# A minibinder against an Impact N-terminal domain protein

A phenylalanine in a loop of the target lay at the center of this site, flanked by both basic and acidic side chains. The target was the Impact N-terminal domain-containing protein of Pinctada imbricata, and the binder was a miniprotein of 66 residues. All structures were computed, and every change in binding reflects a model's assessment of the interface rather than a measurement.

Target sequence: MAPRAEDVLTVDIREKDELDKMEMVNTKSLVEAGNKFKGSGMPVKCINDVRKMYKKVVSDASYAGANHNVLVYRTDEEDGFCDDSEFGAGKRLLSILRQKNVKNIAVVVSRWYGGRQIGPKRFDMMEKILFDVLNELKM

Starting binder: QLLSQYSEPERLANARIVLAKARRRSPGGKPSPEQLRQVVQGLVDEEVVTPAEGERVLAEALAERQ

Predicted complex (target, then binder):
């Protein structure tokens, strides 16, 4: 079952210690017309790894205020995504992972509004971020 | 084209998800009318909803503040 960003906003003390130990890549930000985009990613094997990874990202203070944290993942068990109200984004990012035959990965692409809205170009920016995550993971 | 990927009921439901998120992120769960207008204008600008659909969900959100 794909996790939802609102379901993972609360993290208890013991869980926080576990999440703090997880190692992820984080891309540099890309900015387009004042909109900021950033990516986070790590290898995963199972859906539980994906849930923990998503919790870490959405509970992290540096991701506070992000308007969307779009999750996409492929595990041994299942593929999936969470748009986090950036409708259409997760399906598009997952199709790229499938086309490139990239497996055992979870990626979050985060967006902060600013300046003016950029329409369909936001999907191009998110794709660019996805590729940056893949490059940093050597995947 | 994002508008064509969803039906009108789905676009309205999507917009309500965004508005619920905005409420949860606001102090006291009550965004100002200006904050609500900005959220809805963003939905229209990014083709999540049509302008008419935006007006409908904005009116709902403003009424819920009462």
């Amino acid at each position: 079952m794909a996790p939802r960003a609102e379901d993972v906003l609360t993290v208890d003390i013991r869980e926080k210690d576990e999440l703090d130990k997880m190692e992820m890549v984080n891309t540099k930000s890309l900015v387009e017309a004042g909109n900021k985009f950033k990516g986070s990613g790590m290898p995963v094997k199972c859906i539980n790894d994906v849930r923990k990874m998503y919790k870490k990202v959405v509970s992290d203070a540096s991701y506070a205020g992000a308007n969307h944290n779009v999750l996409v993942y492929r595990t041994d068990e299942e593929d999936g995504f969470c748009d986090d109200s950036e409708f259409g984004a997760g399906k598009r990012l997952l199709s790229i992972l499938r086309q490139k035959n990239v497996k055992n990965i979870a990626v979050v692409v985060s967006r902060w509004y600013g300046g003016r809205q950029i329409g369909p170009k936001r999907f191009d920016m998110m794709e660019k971020i996805l590729f940056d995550v893949l490059n940093e993971l050597k995947m | 084209q994002l508008l064509s990927q969803y039906s009108e009921p789905e676009r309205l439901a999507n917009a309500r998800i965004v508005l619920a998120k905005a409420r949860r992120r606001s102090p006291g769960g009550k965004p100002s009318p200006e904050q609500l207008r900005q959220v809805v204008q963003g939905l229209v600008d990014e083709e999540v909803v049509t302008p008419a659909e935006g007006e409908r969900v904005l009116a709902e959100a403003l009424a819920e503040r009462q």

In the starting model, the binder's Tyr6, Asn14, Ile17, Val18 and Val48 surrounded that phenylalanine, the target's Phe87. From binder helix 1, Lys21 formed a salt bridge with target Asp84, and Arg25 hydrogen-bonded to the backbone of target Gly65 and Ala66. From helix 2, Asp45 rested against target Gln117, and Glu46 paired with target Arg111 and Arg122. Each design was made from the incumbent, the best design up to that point, and compared with it.

## Helix 2 and the target's arginines

Carrying Gly42Arg, the modelled complex appeared more stable than the starting one. The glycine, in helix 2, had only grazed target Gln117. The arginine lay against target Tyr113 and Gln117 and hydrogen-bonded to the latter, while binder Glu46 gave up its own contact with Gln117. Filling this space probably outweighed the cost of a positive charge near target Arg111. This design became the incumbent.

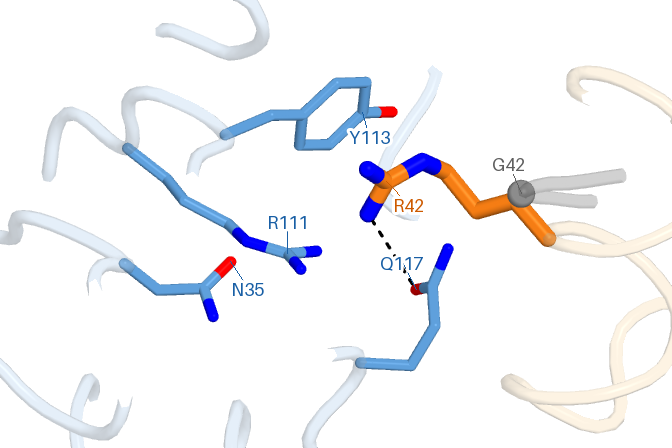
Gly42Arg beside target Arg111, Tyr113 and Gln117, with the old side chain gray, the new one orange and target residues blue. In every panel, a dashed line is a polar contact in that particular model; a bond that most other predictions lack is treated as absent in the text.

The Glu46Ala variant was predicted to be far less able to bind, and the model could not place it reliably. The glutamate had bridged target Arg111 and Arg122, with close packing and a backbone hydrogen bond to Arg122 as well. Alanine offers neither charge nor reach, so those salt bridges were probably central to the interface, despite the nearby negative charge of target Glu86. The mutation was dropped.

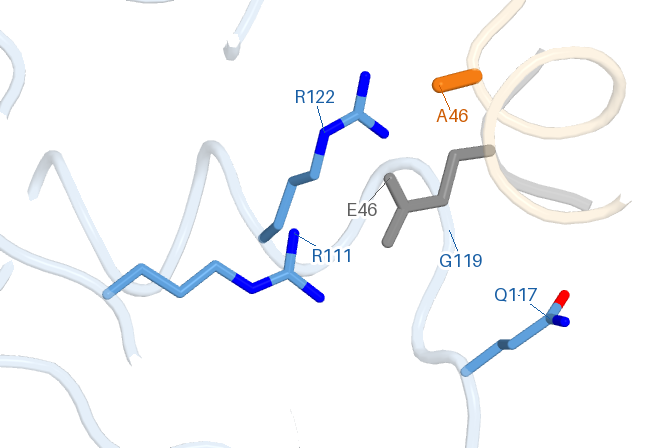
Glu46Ala with target Arg111, Gln117 and Arg122.

## Around the Phe87 loop

Tyr6Phe + Arg25Tyr strongly disfavored binding in the prediction, leaving no dependable complex. Tyr6, in the binder's N-terminal loop, had touched target Phe87 and hydrogen-bonded to the backbone of Gly88. Arg25 made only glancing contact with target Ala66 and Asn67 in this incumbent. Losing the tyrosine hydroxyl may have mattered, but its effect could not be separated from that of the new ring at 25. Neither mutation was kept.

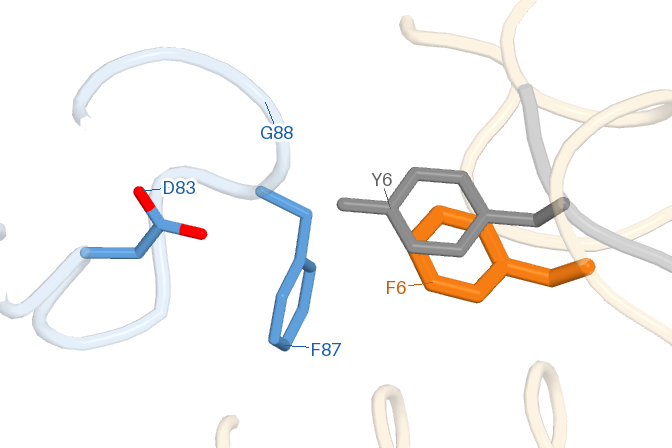
Tyr6Phe with target Asp83, Phe87 and Gly88.

With Asn14Val + Val48Asp, predicted binding suffered badly, and the binder's position became uncertain. Both original residues had lain against target Phe87, one from helix 1 and the other from the loop after helix 2. A carboxylate is a poor neighbor for an aromatic ring, and a branched valine may not fit where asparagine did. Either could have been responsible, and the incumbent stayed.

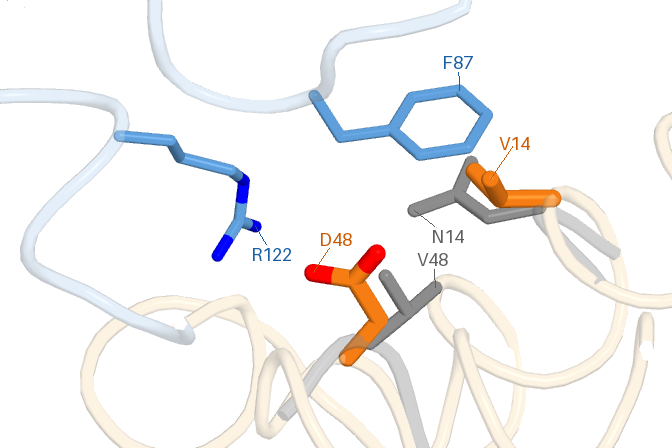
Asn14Val + Val48Asp near target Phe87 and Arg122, with the variant laid onto the earlier design's pose.

Computed binding after Leu2Phe + Val48Met was much weaker, with no trustworthy placement. Binder Leu2 had skimmed target Phe87, Gly88, Arg122 and Phe123, while Val48 sat against Phe87. Both replacements were hydrophobic but larger, which suggested limited room around the target's ring. The pair was discarded.

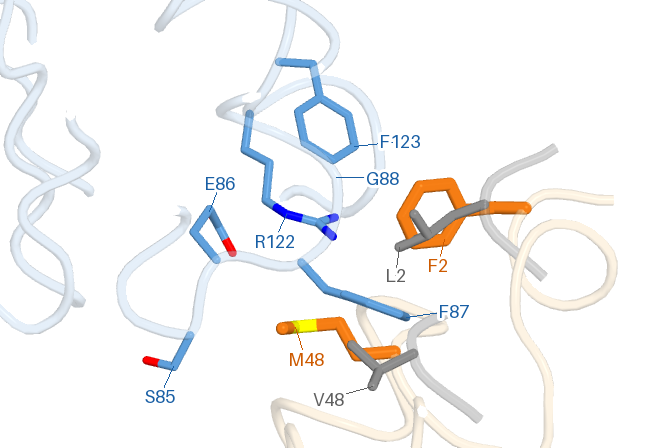
Leu2Phe + Val48Met with target Phe87, Gly88, Arg122 and Phe123.

Carrying Asn14Phe + Glu46Asn, the complex appeared far less stable and could not be modelled with confidence. The design put a bulky ring at a position bordering target Phe87 and removed the charge that had paired with target Arg111 and Arg122. Given the alanine result at 46, the lost charge could have been enough, so little was learned about position 14. The incumbent was unchanged.

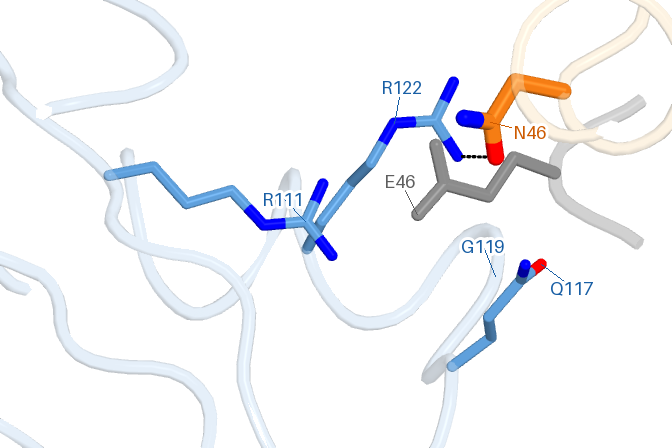
Glu46Asn with target Arg111, Gln117 and Arg122.

The Ile17Phe variant was predicted to bind about as well as the incumbent, but in a different pose. The isoleucine, in helix 1, had contacted target Phe87, whereas the phenylalanine met target Ala5, Val8, Tyr54, Cys82 and Asp84. The similar outcome therefore did not show that the original site could accommodate a larger side chain. The mutation was not carried forward.

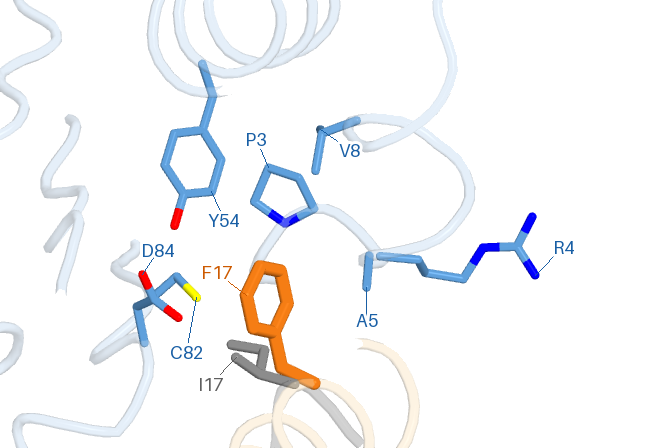
Ile17Phe with target Ala5, Val8, Tyr54, Cys82 and Asp84, with the old binder laid onto the new pose.

Asn14Val + Arg25His, both in helix 1, weighed heavily against predicted binding, and no reliable pose emerged. Asn14 had adjoined target Phe87, and Arg25 had brushed target Ala66 and Asn67. Histidine is shorter than arginine and mostly uncharged, so it may have reached that loop poorly. Valine at 14 had now appeared in another poor design, though again with a partner mutation. Both were dropped.

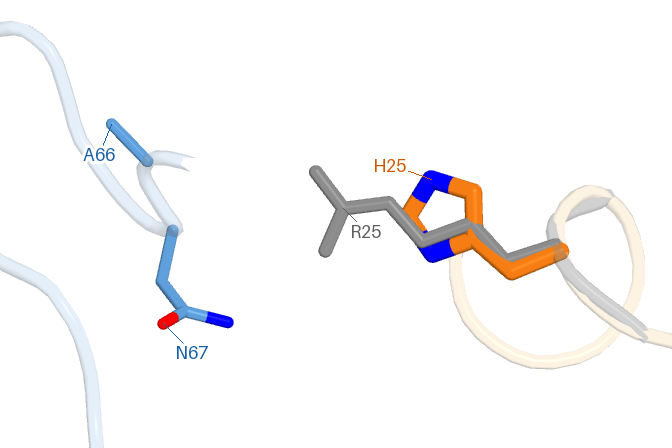
Arg25His near target Ala66 and Asn67, with the variant laid onto the earlier design's pose.

## The Gln117 face and its neighbors

With Arg42Phe + Glu47Asp, modelled binding fell sharply and the binder found no well-defined position. Arg42 had lain along target Tyr113 and Gln117, while binder Glu47, just past helix 2, had no lasting target contact. That made position 42 the likelier cause, since a rigid ring cannot copy arginine's flexible reach or its hydrogen bond to Gln117. The incumbent stood.

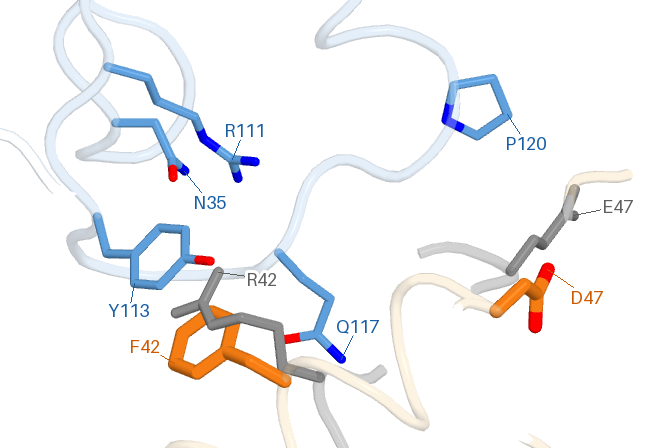
Arg42Phe + Glu47Asp with target Arg111, Tyr113 and Gln117.

Predicted binding after Gln5Asp + Glu46Asp was weaker. At binder position 5, a faint contact with target Gly88 gave way to an equally faint one with Arg92. Asp46 kept the salt bridge, packing and backbone hydrogen bond with target Arg122 and stayed close to Glu86, but it lost the bridge to Arg111. The shorter acid apparently could not span both arginines, which may explain the decline. Neither mutation was retained.

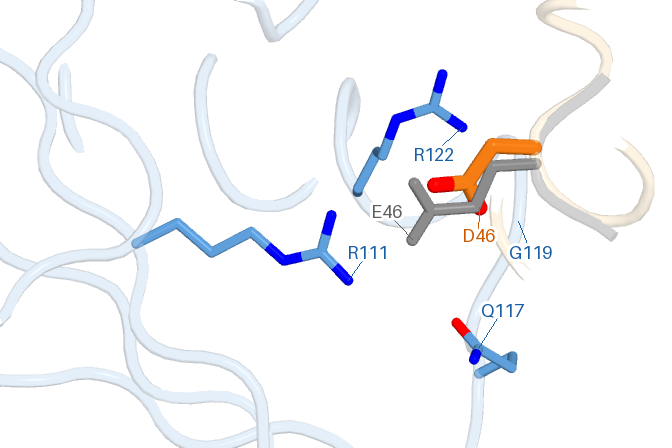
Glu46Asp with target Arg111, Gln117 and Arg122.

Carrying Tyr6Arg + Glu46Ala, the modelled complex appeared much less stable, with no credible pose. The design removed the binder ring that had met target Phe87 and Gly88, along with the acid facing target Arg111 and Arg122. Glu46Ala alone had already caused a large drop, so arginine at 6 could not be judged. The design was set aside.

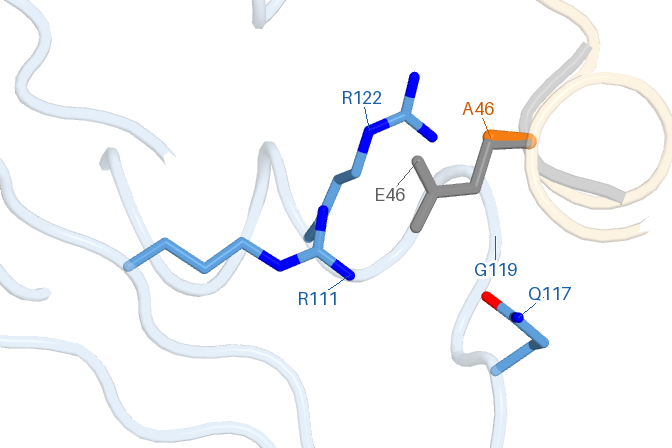
Glu46Ala near target Arg111 and Arg122, with the variant laid onto the earlier design's pose.

The Asn14Leu + Asp45Asn variant was expected to be far less able to bind, and its placement was unresolved. Binder Asn14 had bordered target Phe87, and Asp45 had rested on target Gln117. Leucine might seem a natural partner for an aromatic ring, and asparagine nearly matches aspartate in shape, so the contacts offered no clear explanation. Neither mutation went forward.

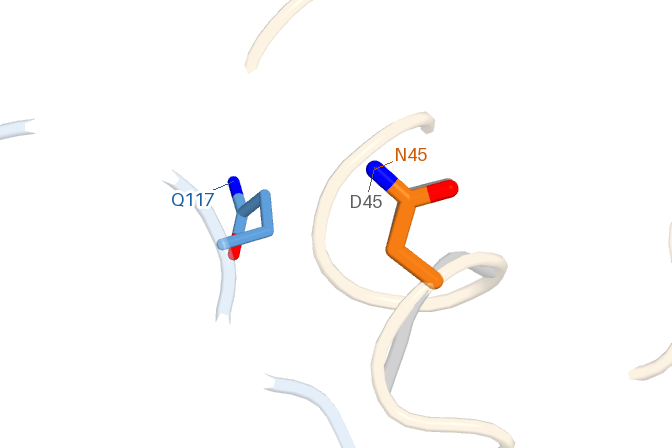
Asp45Asn beside target Gln117, with the variant laid onto the earlier design's pose.

## The rim of the site

Gln5Glu + Lys30Arg strongly favored binding in the prediction. Where binder Gln5 had hardly reached target Gly88, Glu5 formed salt bridges with Lys91 and Arg92 on a target helix. Position 30, in the loop between the binder's first two helices, held no sustained contact before or after. The new bridges were thus the probable source of the gain, and glutamate's extra length may explain why aspartate had not formed them. Both mutations entered the incumbent.

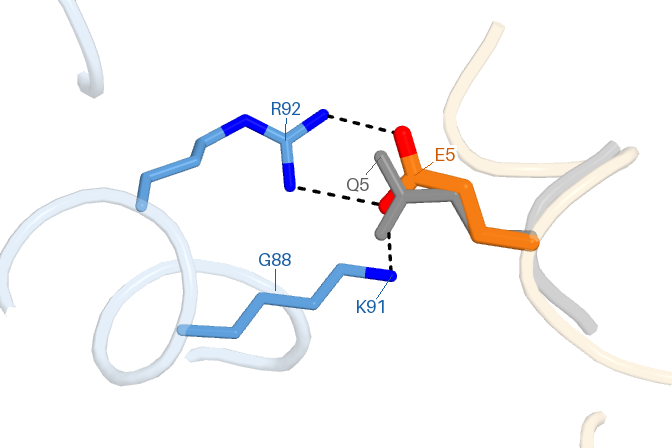
Gln5Glu with target Gly88, Lys91 and Arg92.

With Gln38Glu + Asp45Phe, both in helix 2, predicted binding improved. Position 38 stayed clear of the target. Asp45 had touched only target Gln117, but Phe45 spread across Gln117, Ile118 and Gly119. A broad nonpolar ring plausibly suited this stretch of loop better than a small polar group, although the two mutations were not tested separately. This design became the incumbent.

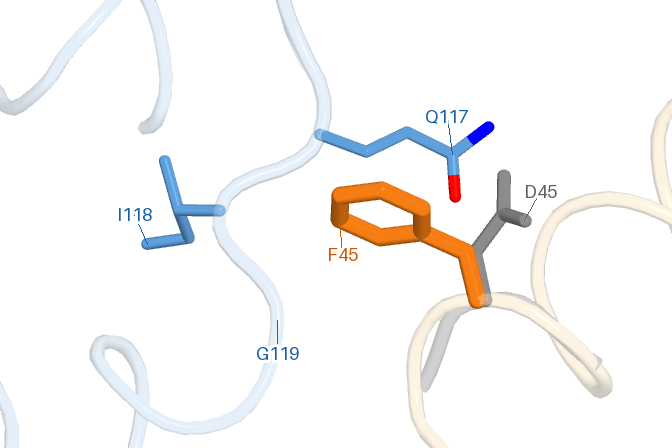
Asp45Phe with target Gln117, Ile118 and Gly119.

Computed binding after Glu8Pro was about the same. Neither side chain had a persistent contact with the target. The position lay near the start of helix 1, where proline is usually easier to accommodate than in mid-helix. With no gain, the incumbent kept Glu8.

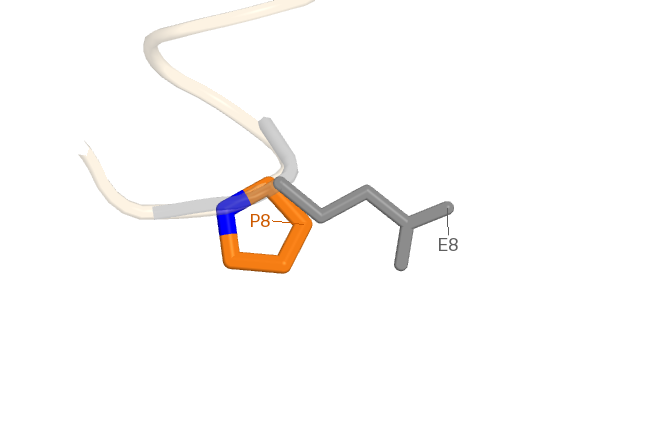
Glu8Pro, with no target residue close enough to be drawn.

## The central loop and its flanks

Carrying Glu5Arg + Val18Glu, the modelled complex appeared far less stable than the incumbent. Arg5 lost the salt bridges to target Lys91 and Arg92 and brought a positive charge near Lys91. Glu18 left target Phe87 to touch and hydrogen-bond with Ser85. Binder Lys21 gained a hydrogen bond to the backbone of target Asp84, but Leu2 lost target Phe123 and Ile17 lost Phe87. The new polar contacts apparently could not offset the reversed charge and looser hydrophobic packing. Both mutations were discarded.

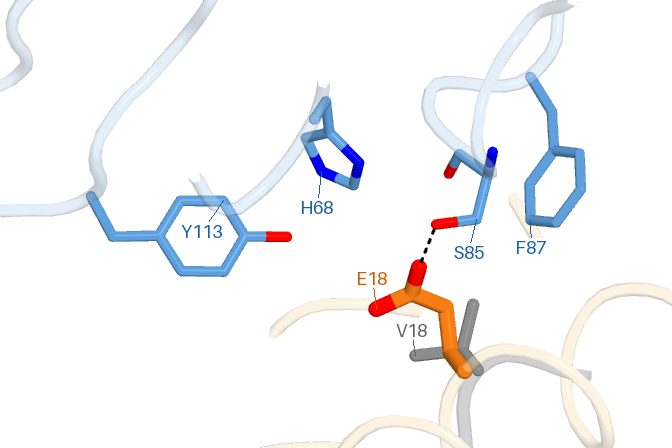
Val18Glu with target His68, Ser85, Phe87 and Tyr113.

The Arg25Lys + Arg42Asn variant was predicted to bind much less well. In this incumbent, Arg25 hydrogen-bonded to the backbone of target Ala66, whereas Lys25 merely grazed Asn67. Asn42 touched and hydrogen-bonded to target Gln117 and avoided the repulsion from Arg111, but it no longer reached Tyr113. Binder Lys21 also lost its hydrogen bond to the backbone of target Asn67. Both arginines may have supplied reach that their replacements lacked, and both were retained.

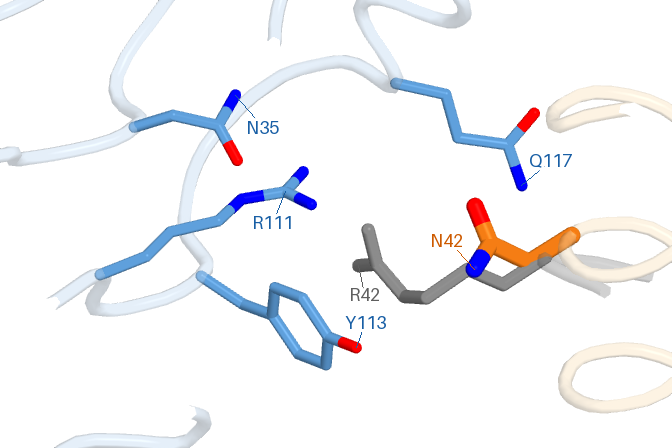
Arg42Asn with target Arg111, Tyr113 and Gln117.

Leu2Phe + Arg42Phe greatly disfavored predicted binding and left the pose undetermined. Binder Leu2 had by then settled against target Phe123, and Arg42 lay along target Tyr113 and Gln117. Each phenylalanine had appeared in an earlier poor design, never alone. An aromatic neighbor on the target seemed insufficient reason to add a ring, and the incumbent was kept.

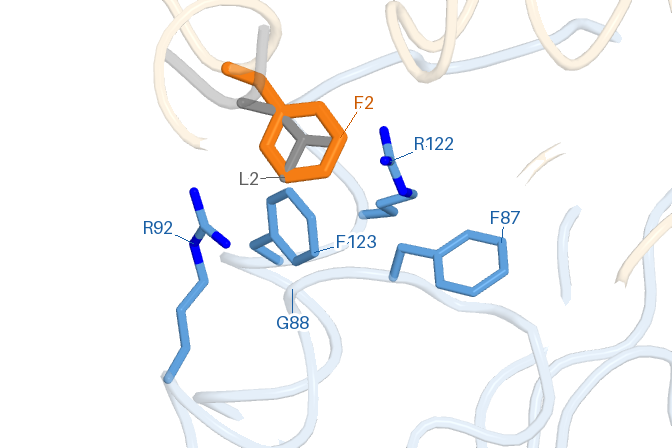
Leu2Phe with target Phe87, Arg92, Arg122 and Phe123.

## What this target wants

The best design overall carried Gln5Glu + Lys30Arg + Gln38Glu + Gly42Arg + Asp45Phe. It had a confidently modelled interface and was predicted to bind far better than the starting binder.

Final binder: QLLSEYSEPERLANARIVLAKARRRSPGGRPSPEQLREVVQRLVFEEVVTPAEGERVLAEALAERQ

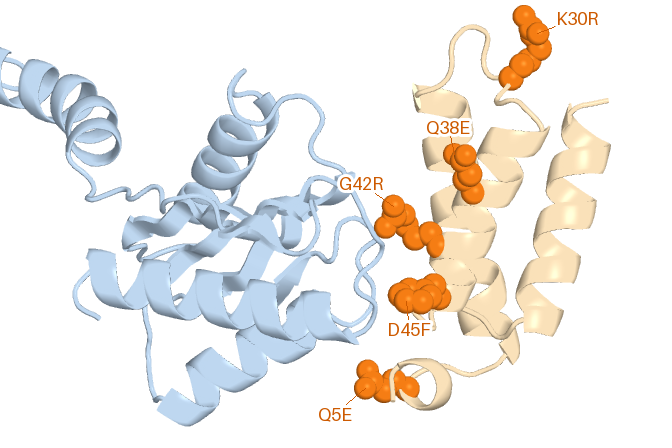
The whole final complex, with the target pale blue, the binder pale orange and the side chains that differ from the start as orange spheres.

The predictions favored keeping the binder's Tyr6, Asn14, Ile17, Val18 and Val48 around target Phe87, with Leu2 against Phe123. On helix 1, they favored long basic side chains, with Lys21 reaching target Asn67, Asp84 and Ser85, and Arg25 reaching the backbone of Ala66.

They also favored glutamates facing the target's basic pairs: binder position 46 for Arg111 and Arg122, and position 5 for Lys91 and Arg92. On helix 2, they preferred arginine at 42 along target Tyr113 and Gln117, and phenylalanine at 45 over Gln117, Ile118 and Gly119. Binder Arg30 and Glu38 came along with gains but had no evident role at the interface.

The predictions argued against shortening or neutralizing binder Glu46, reversing the charge at 5, replacing Arg25 or Arg42, and putting acids or extra bulk around target Phe87. Most of these cautions came from paired mutations and were correspondingly tentative. The clearest, supported by a single mutation, was against removing the glutamate at 46.